Editing a minibinder against a GCN5-related N-acetyltransferase

The target is a GCN5-related N-acetyltransferase from Actinomycetes.

Target sequence: MEPVELAAGELRLRPWREDDADEVLVVQQDPEIRLWAGGVSSRDEAVALLRRLRGQEGRVSWAVTDTSSGALLGSVSVHSIRPAQGNAQIGYWTVPAARGRAVAARAVDAACRWAFATVPLERVELCHAVENAASGRVAGKAGFTLEGRLRRSYRYGDGVRHDELLWARLADDPAPDLGSRR

Starting binder sequence: SRKEEVRELSSLLEKAKRSDKFSDSELKQFSALFEVAKKAVENDENVDIYAGMDHDERRELIDLANRARA

Every structure and outcome here is computed, and none is measured.

What consequence does Glu57Leu have for predicted binding? In the starting design, our first baseline, the binder's Glu57 sits in helix 3, forms a salt bridge with target Arg52, and packs against and hydrogen-bonds to target Gln56.

Prediction: Binding becomes much weaker. Leucine rests against target Arg52 and Arg59 but cannot pair with their charges. Binder Glu60 picks up a salt bridge to target Arg59, while binder Asp54 and Asp56 lose theirs and binder Gly52 loses its backbone hydrogen bond to target Arg52. The glutamate probably steadies this whole polar network, and it stays.

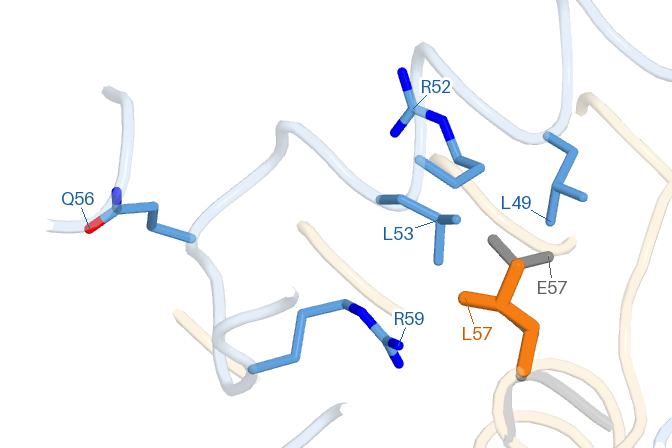
Glu57Leu near target Arg52, Gln56 and Arg59, with the old side chain gray, the new one orange and target residues blue. Here and below, any dashes link polar atoms that lie close in one sampled model; the discussion ignores those that don't recur across predictions.

Is Asp56Phe expected to improve binding? The binder's Asp56, also in helix 3, lies against target Arg59 and His79, with a salt bridge to the first and a hydrogen bond to the second.

Prediction: Yes. Phenylalanine gives up those polar bonds but still packs against both residues, and it reaches target Gly91 and Tyr92. Glycine has no side chain, so the ring probably covers a stretch of strand that aspartate left open. This mutant becomes the baseline.

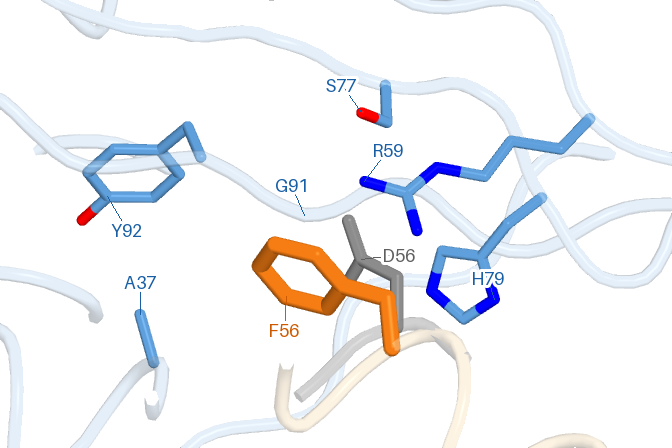
Asp56Phe among target Arg59, His79, Gly91 and Tyr92.

Is the Ile62Leu mutant predicted to be a better binder, a worse one, or equivalent? The binder's Ile62, in helix 3, only grazes target Tyr154.

Prediction: Equivalent. Leucine brushes the tyrosine just as lightly, as one might expect of an isomer at the edge of an interface. A salt bridge appears between binder Asp63 and target Arg82 without shifting the outcome, and Ile62 stays.

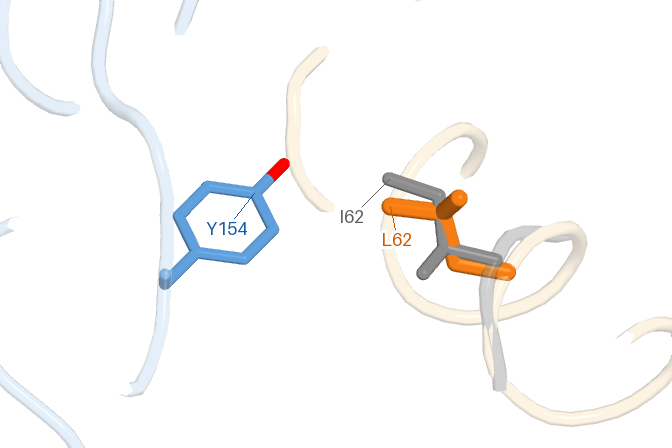
Ile62Leu beside target Tyr154.

How does Glu57Ile/Arg58Lys/Glu60Asp change the modelled affinity? Binder Glu57 holds target Arg52 and Gln56, and binder Arg58 skims target Tyr154. Binder Glu60 hydrogen-bonds to target Ser80 and pairs with target Arg82.

Prediction: It probably lowers it a great deal. Ile57 merely leans on target Arg52, Lys58 remains peripheral, and the shorter Asp60 bonds to target Arg59, His79 and Ser80, leaving Arg82. The edits cannot be separated, though losing the charge at binder position 57 echoes the leucine mutant. None is kept.

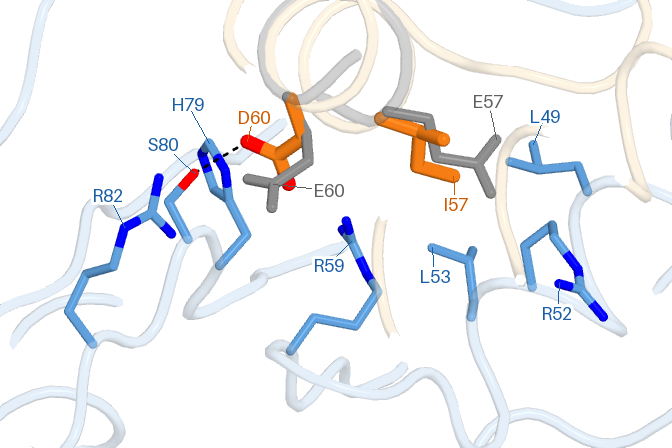
Glu60Asp and Glu57Ile near target Arg52, Arg59, His79, Ser80 and Arg82.

Is Ile62Val worth making? It shortens the binder side chain that lightly touches target Tyr154.

Prediction: Not for binding, where no real change is expected. Valine has no lasting contact with the target, which suggests that the isoleucine's touch contributes little. The baseline stands.

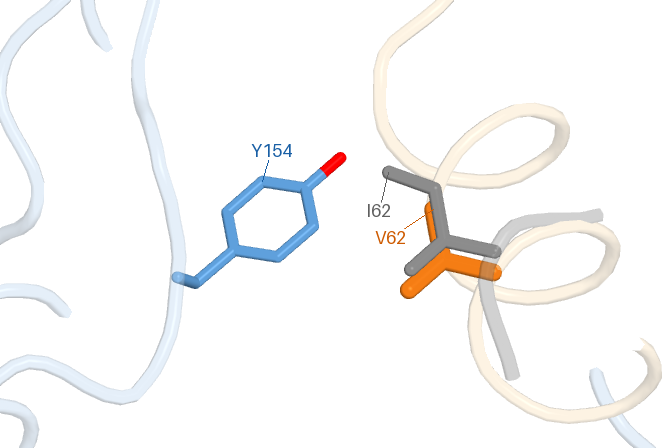
Ile62Val next to target Tyr154.

True or false: with Glu60Thr, the design is predicted to bind less well than the baseline? Binder Glu60 packs against target Ser80, hydrogen-bonds to its side chain and backbone, and forms a salt bridge with target Arg82.

Prediction: False; it is expected to bind better. Threonine keeps only a hydrogen bond to Ser80, while binder Gln29 switches its hydrogen bond from target Arg82 to the backbone of target Ile81. A smaller side chain may let the binder settle against this loop, but the contacts do not clearly explain the gain. Thr60 joins the baseline.

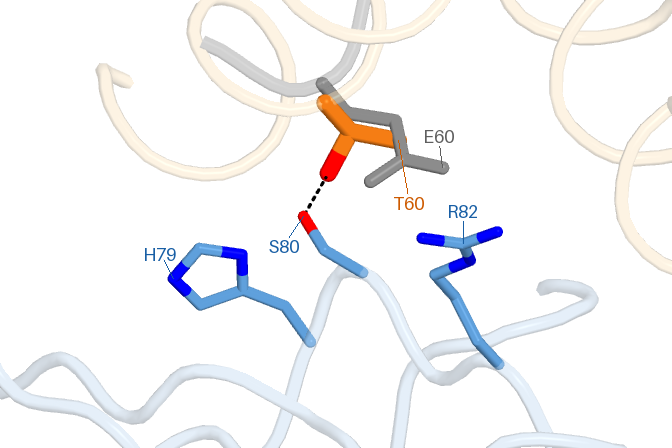
Glu60Thr near target His79, Ser80 and Arg82.

What does Asp54Glu/Arg58Gly/Arg59Leu do to computed binding? Binder Asp54, in the loop before helix 3, pairs with target Arg59, and binder Arg58 grazes target Gly39 and Tyr154. The binder's own Arg59 packs on target Tyr154, hydrogen-bonds to target Tyr156 and pairs with target Glu164.

Prediction: Binding becomes much weaker, and the binder cannot be placed reliably. Leucine cannot make arginine's polar bonds, glycine tends to loosen a helix, and glutamate alters the reach of a salt bridge. Any of these could matter, and all are discarded.

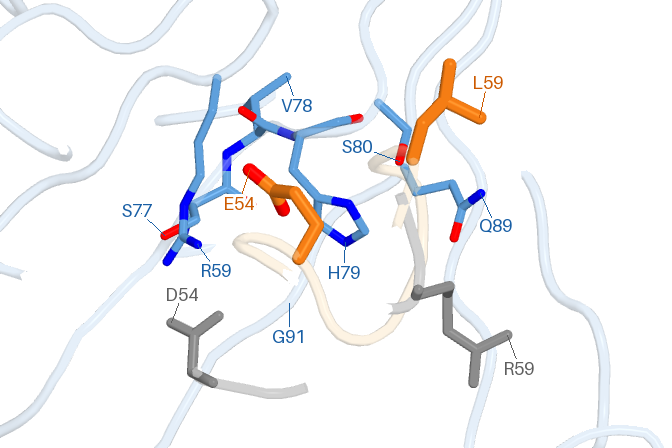
Arg59Leu and Asp54Glu, laid onto the earlier design's pose, near target Arg59, His79 and Gln89.

Does Phe56Arg improve predicted binding? The binder's Phe56 lies against target Arg59, His79, Gly91 and Tyr92.

Prediction: No, it makes binding far worse, and no dependable arrangement of the complex emerges. The likely trouble is a positive charge beside target Arg59, in a spot that accepts aspartate and prefers a neutral ring. Phe56 stays.

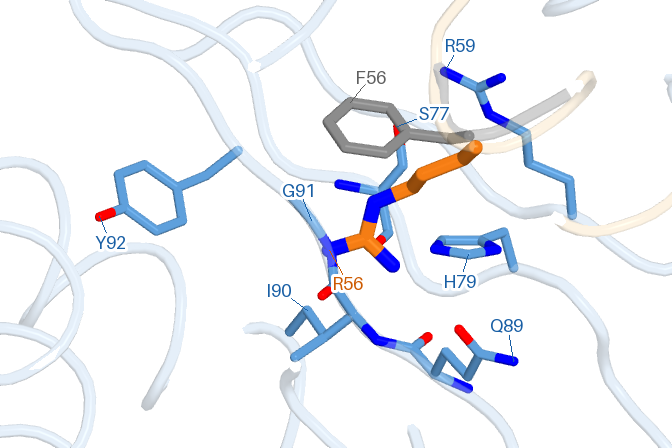
Phe56Arg, laid onto the earlier design's pose, near target Arg59, His79, Gly91 and Tyr92.

How should we judge Ile62Thr: better, worse or equivalent? It puts a polar side chain where binder Ile62 brushes target Tyr154.

Prediction: Equivalent. Threonine makes the same glancing contact. With leucine, valine and threonine all tolerated, this position seems to ask little of its side chain. The baseline is unchanged.

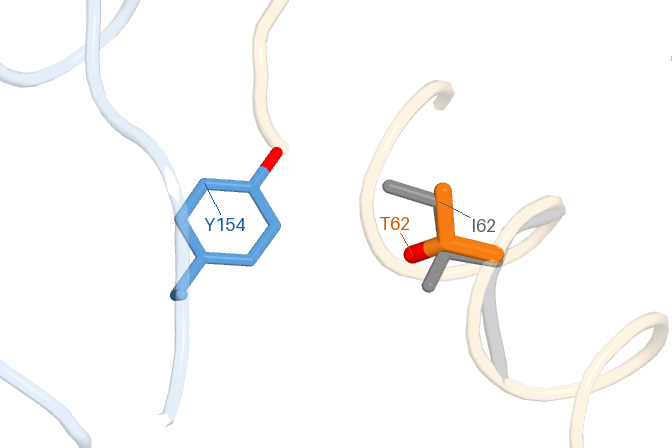
Ile62Thr alongside target Tyr154.

How is Glu57Gln expected to change affinity? Binder Glu57 has its salt bridge to target Arg52 and its hydrogen bond to target Gln56.

Prediction: It probably lowers it sharply, leaving the binder's placement uncertain. Glutamine is nearly the same size and can still hydrogen-bond, so this comparison points to the negative charge as what matters. Glu57 is retained.

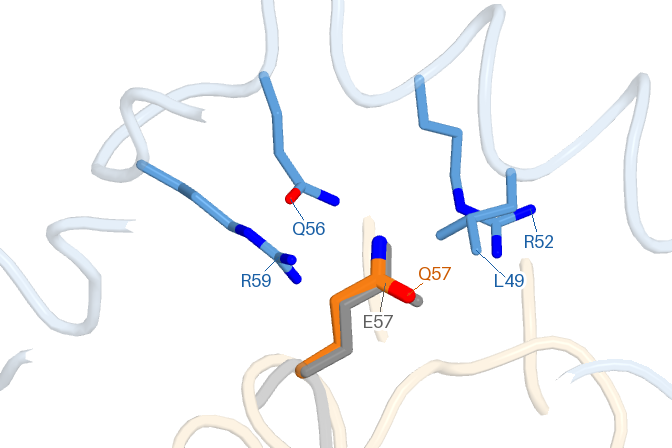
Glu57Gln, laid onto the earlier design's pose, near target Arg52, Gln56 and Arg59.

Would Asp54Leu/Phe56Tyr/Glu57Ala be worthwhile? Binder Asp54 and Glu57 pair with target Arg59 and Arg52 respectively, and binder Phe56 covers the strands around target Gly91.

Prediction: Probably not; binding is expected to fall steeply, with no trustworthy model of the complex. Removing acids that face arginines is a plausible cause, but we cannot tell how tyrosine alone would fare. The edits are dropped.

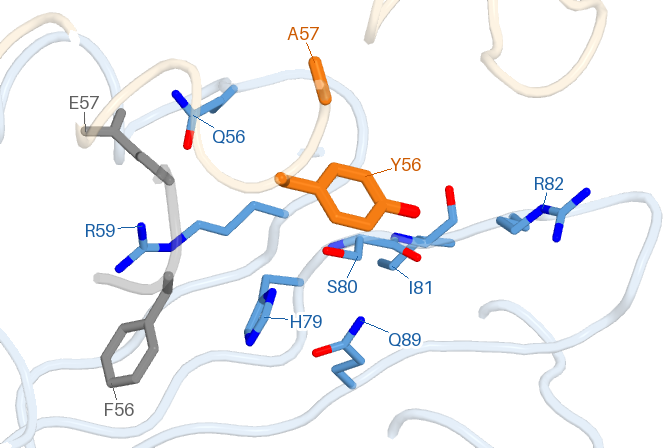
Phe56Tyr and Glu57Ala, laid onto the earlier design's pose, near target Gln56, Arg59 and His79.

True or false: with Glu57Tyr, the design is expected to bind less well than the baseline? A phenol ring replaces the binder carboxylate that meets target Arg52 and Gln56.

Prediction: True, and by a wide margin. The binder finds no convincing position. Aromatic rings can stack against arginine, but that apparently cannot replace the salt bridge here, so the baseline holds.

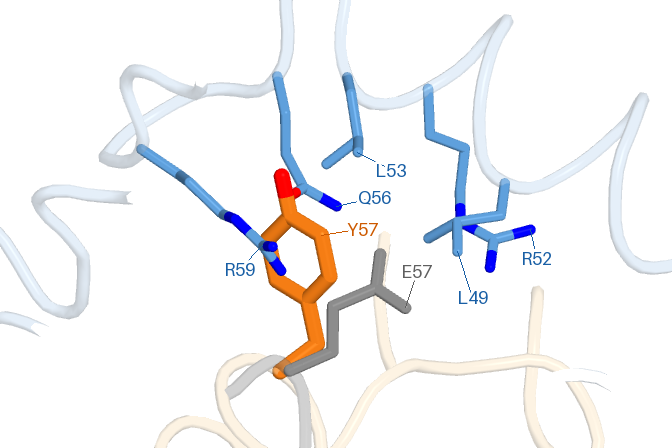
Glu57Tyr, laid onto the earlier design's pose, near target Leu49, Arg52, Gln56 and Arg59.

What follows for modelled binding from Glu26Ala/Phe56Met/Glu57Pro? Binder Glu26, in helix 2, pairs with target Arg82. Binder Phe56 packs around target His79 and Gly91, and binder Glu57 pairs with target Arg52.

Prediction: Binding becomes much weaker, and the docking is too uncertain to read contacts from. Losing Glu57 could be enough, and proline may also disturb helix 3. The other edits cannot be judged separately, and none goes forward.

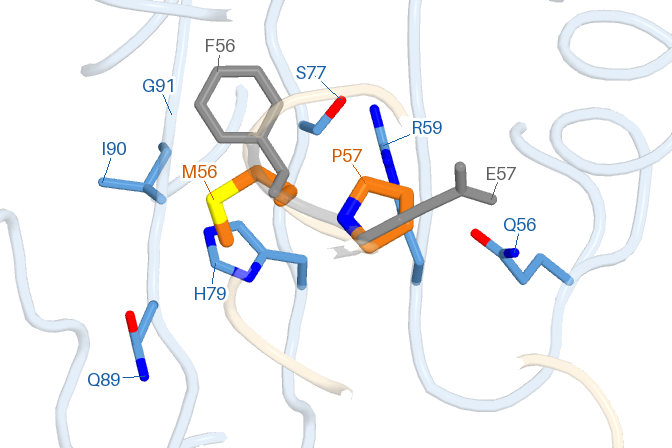
Phe56Met and Glu57Pro, laid onto the earlier design's pose, near target Gln56, Arg59, His79 and Gly91.

Is Ser25Trp predicted to improve binding? Binder Ser25, in helix 2, hydrogen-bonds to the target's Glu57 and rests against target Pro83.

Prediction: No, it makes binding worse. Tryptophan spreads over target Glu57, Gly58, Ile81 and Pro83, but the serine's hydrogen bond is gone. Binder Lys28 also leaves target Glu57, and binder Gln29 loses its bond to target Ile81. The large ring probably nudges helix 2 away from these loops. Ser25 stays.

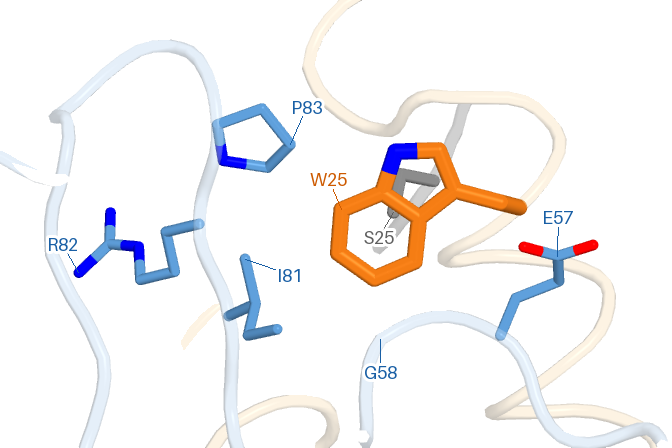
Ser25Trp among target Glu57, Gly58, Ile81 and Pro83.

Is Gln29Pro expected to give a better, worse or equivalent binder? Binder Gln29, within helix 2, packs against target Glu57 and Gly58 and hydrogen-bonds to the backbone of target Ile81.

Prediction: A far worse binder. Proline touches target Gln56 and Glu57 but cannot make that hydrogen bond. Binder Ser25 and Lys28 lose their hold on target Glu57, and binder Val36 leaves target Arg52. Losses spread along the helix suggest that proline distorts it, and the edit is set aside.

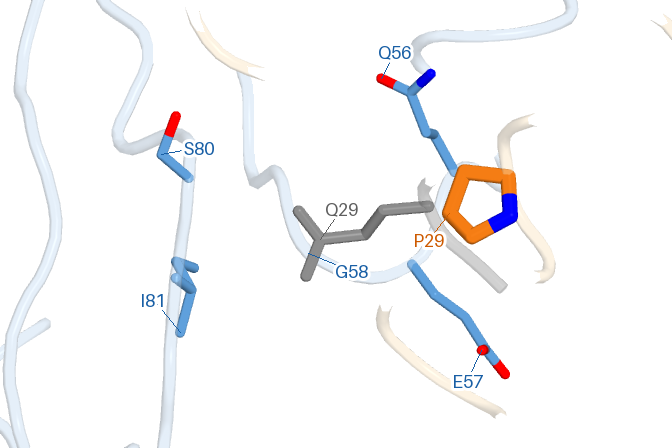
Gln29Pro near target Gln56, Glu57, Gly58 and Ile81.

How does Lys3Val/Ala51Lys/His55Gln change the computed affinity? Binder Lys3, in helix 1, makes no lasting target contact, and binder Ala51, in a loop, just brushes target Glu45. Binder His55, in helix 3, packs among target Ala37, Gly38, Tyr154 and Tyr156, with hydrogen bonds involving target Trp36, Ala37 and Tyr154.

Prediction: It probably raises it. Val3 remains out of contact, while Lys51 forms a salt bridge with target Glu45. Gln55 gives up target Trp36 and Tyr156, keeps its backbone bonds to Ala37 and Tyr154, and adds hydrogen bonds to Tyr154 and the Gly38 backbone. Binder Asp54 and Ile62 now pack on target Leu49 and Tyr154, respectively. The new charge pair and hydrogen bonds may both help, though no edit is tested alone. All three enter the baseline.

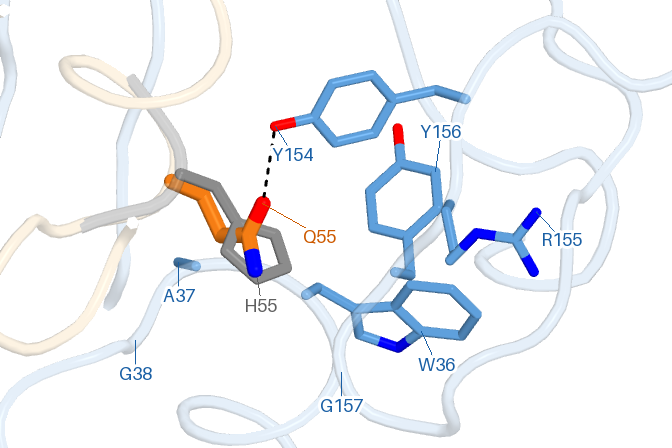
His55Gln among target Trp36, Ala37, Gly38, Tyr154 and Tyr156.

Is Ser25Tyr/Leu33Trp/Val36Gln worth making? In the binder's helix 2, Ser25 hydrogen-bonds to target Glu57 and touches target Pro83, Leu33 skims target Gln56, and Val36 packs against target Arg52.

Prediction: Probably not; a large fall in binding is expected. Tyr25 lies on target Glu57, Gly58 and Pro83 and bonds to the Ile81 backbone, but neither Trp33 nor Gln36 holds a contact. Binder Lys28 and Gln29 stop packing on target Glu57, and binder Glu26 on target Arg82. This resembles the tryptophan mutant at position 25, although the cause may be shared among the edits. The baseline is kept.

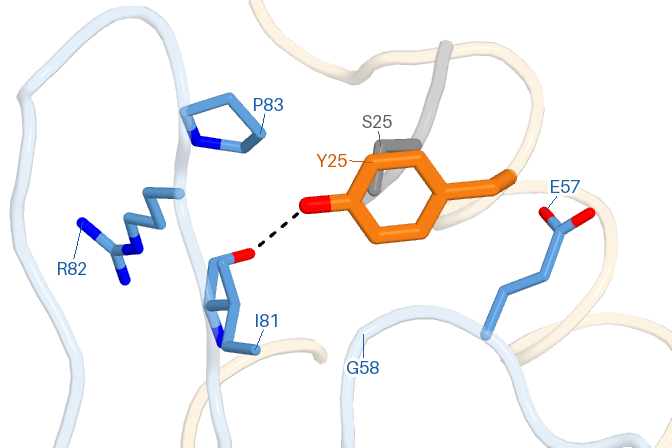
Ser25Tyr near target Glu57, Gly58, Ile81 and Pro83.

The best design overall carries Lys3Val/Ala51Lys/His55Gln/Asp56Phe/Glu60Thr. It is predicted to bind far better than the starting design, through a confidently modelled interface.

Final binder sequence: SRVEEVRELSSLLEKAKRSDKFSDSELKQFSALFEVAKKAVENDENVDIYKGMDQFERRTLIDLANRARA

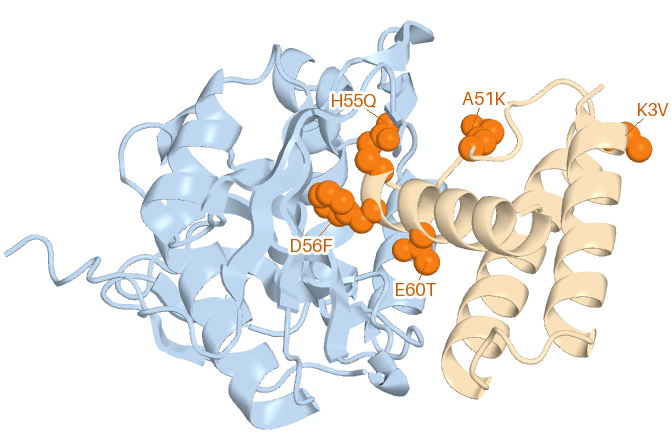
The final complex, with the target pale blue, the binder pale orange and side chains that differ from the start as orange spheres.

What, then, does this target want? The predictions favor an interface centered on the binder's helix 3. Position 57 needs its negative charge facing target Arg52, since every replacement tried, all of them uncharged, fares far worse. Position 56 favors phenylalanine against target Arg59, His79, Gly91 and Tyr92, and position 60 favors a small hydroxyl-bearing threonine beside target Ser80. Binder Lys51 opposite target Glu45 and binder Gln55 between target Ala37 and Tyr154 are favored as part of a set. Binder Glu26, Asp54 and Arg59 keep salt bridges to target Arg82, Arg59 and Glu164 respectively, though none is tested alone.

Along helix 2, the predictions favor a small serine at position 25 and a glutamine at 29, hydrogen-bonding to the target's loops. Position 62, in helix 3, tolerates several modest side chains. The predictions argue against removing the charge at 57, placing arginine at 56, putting a bulky ring at 25, or interrupting helix 2 with proline.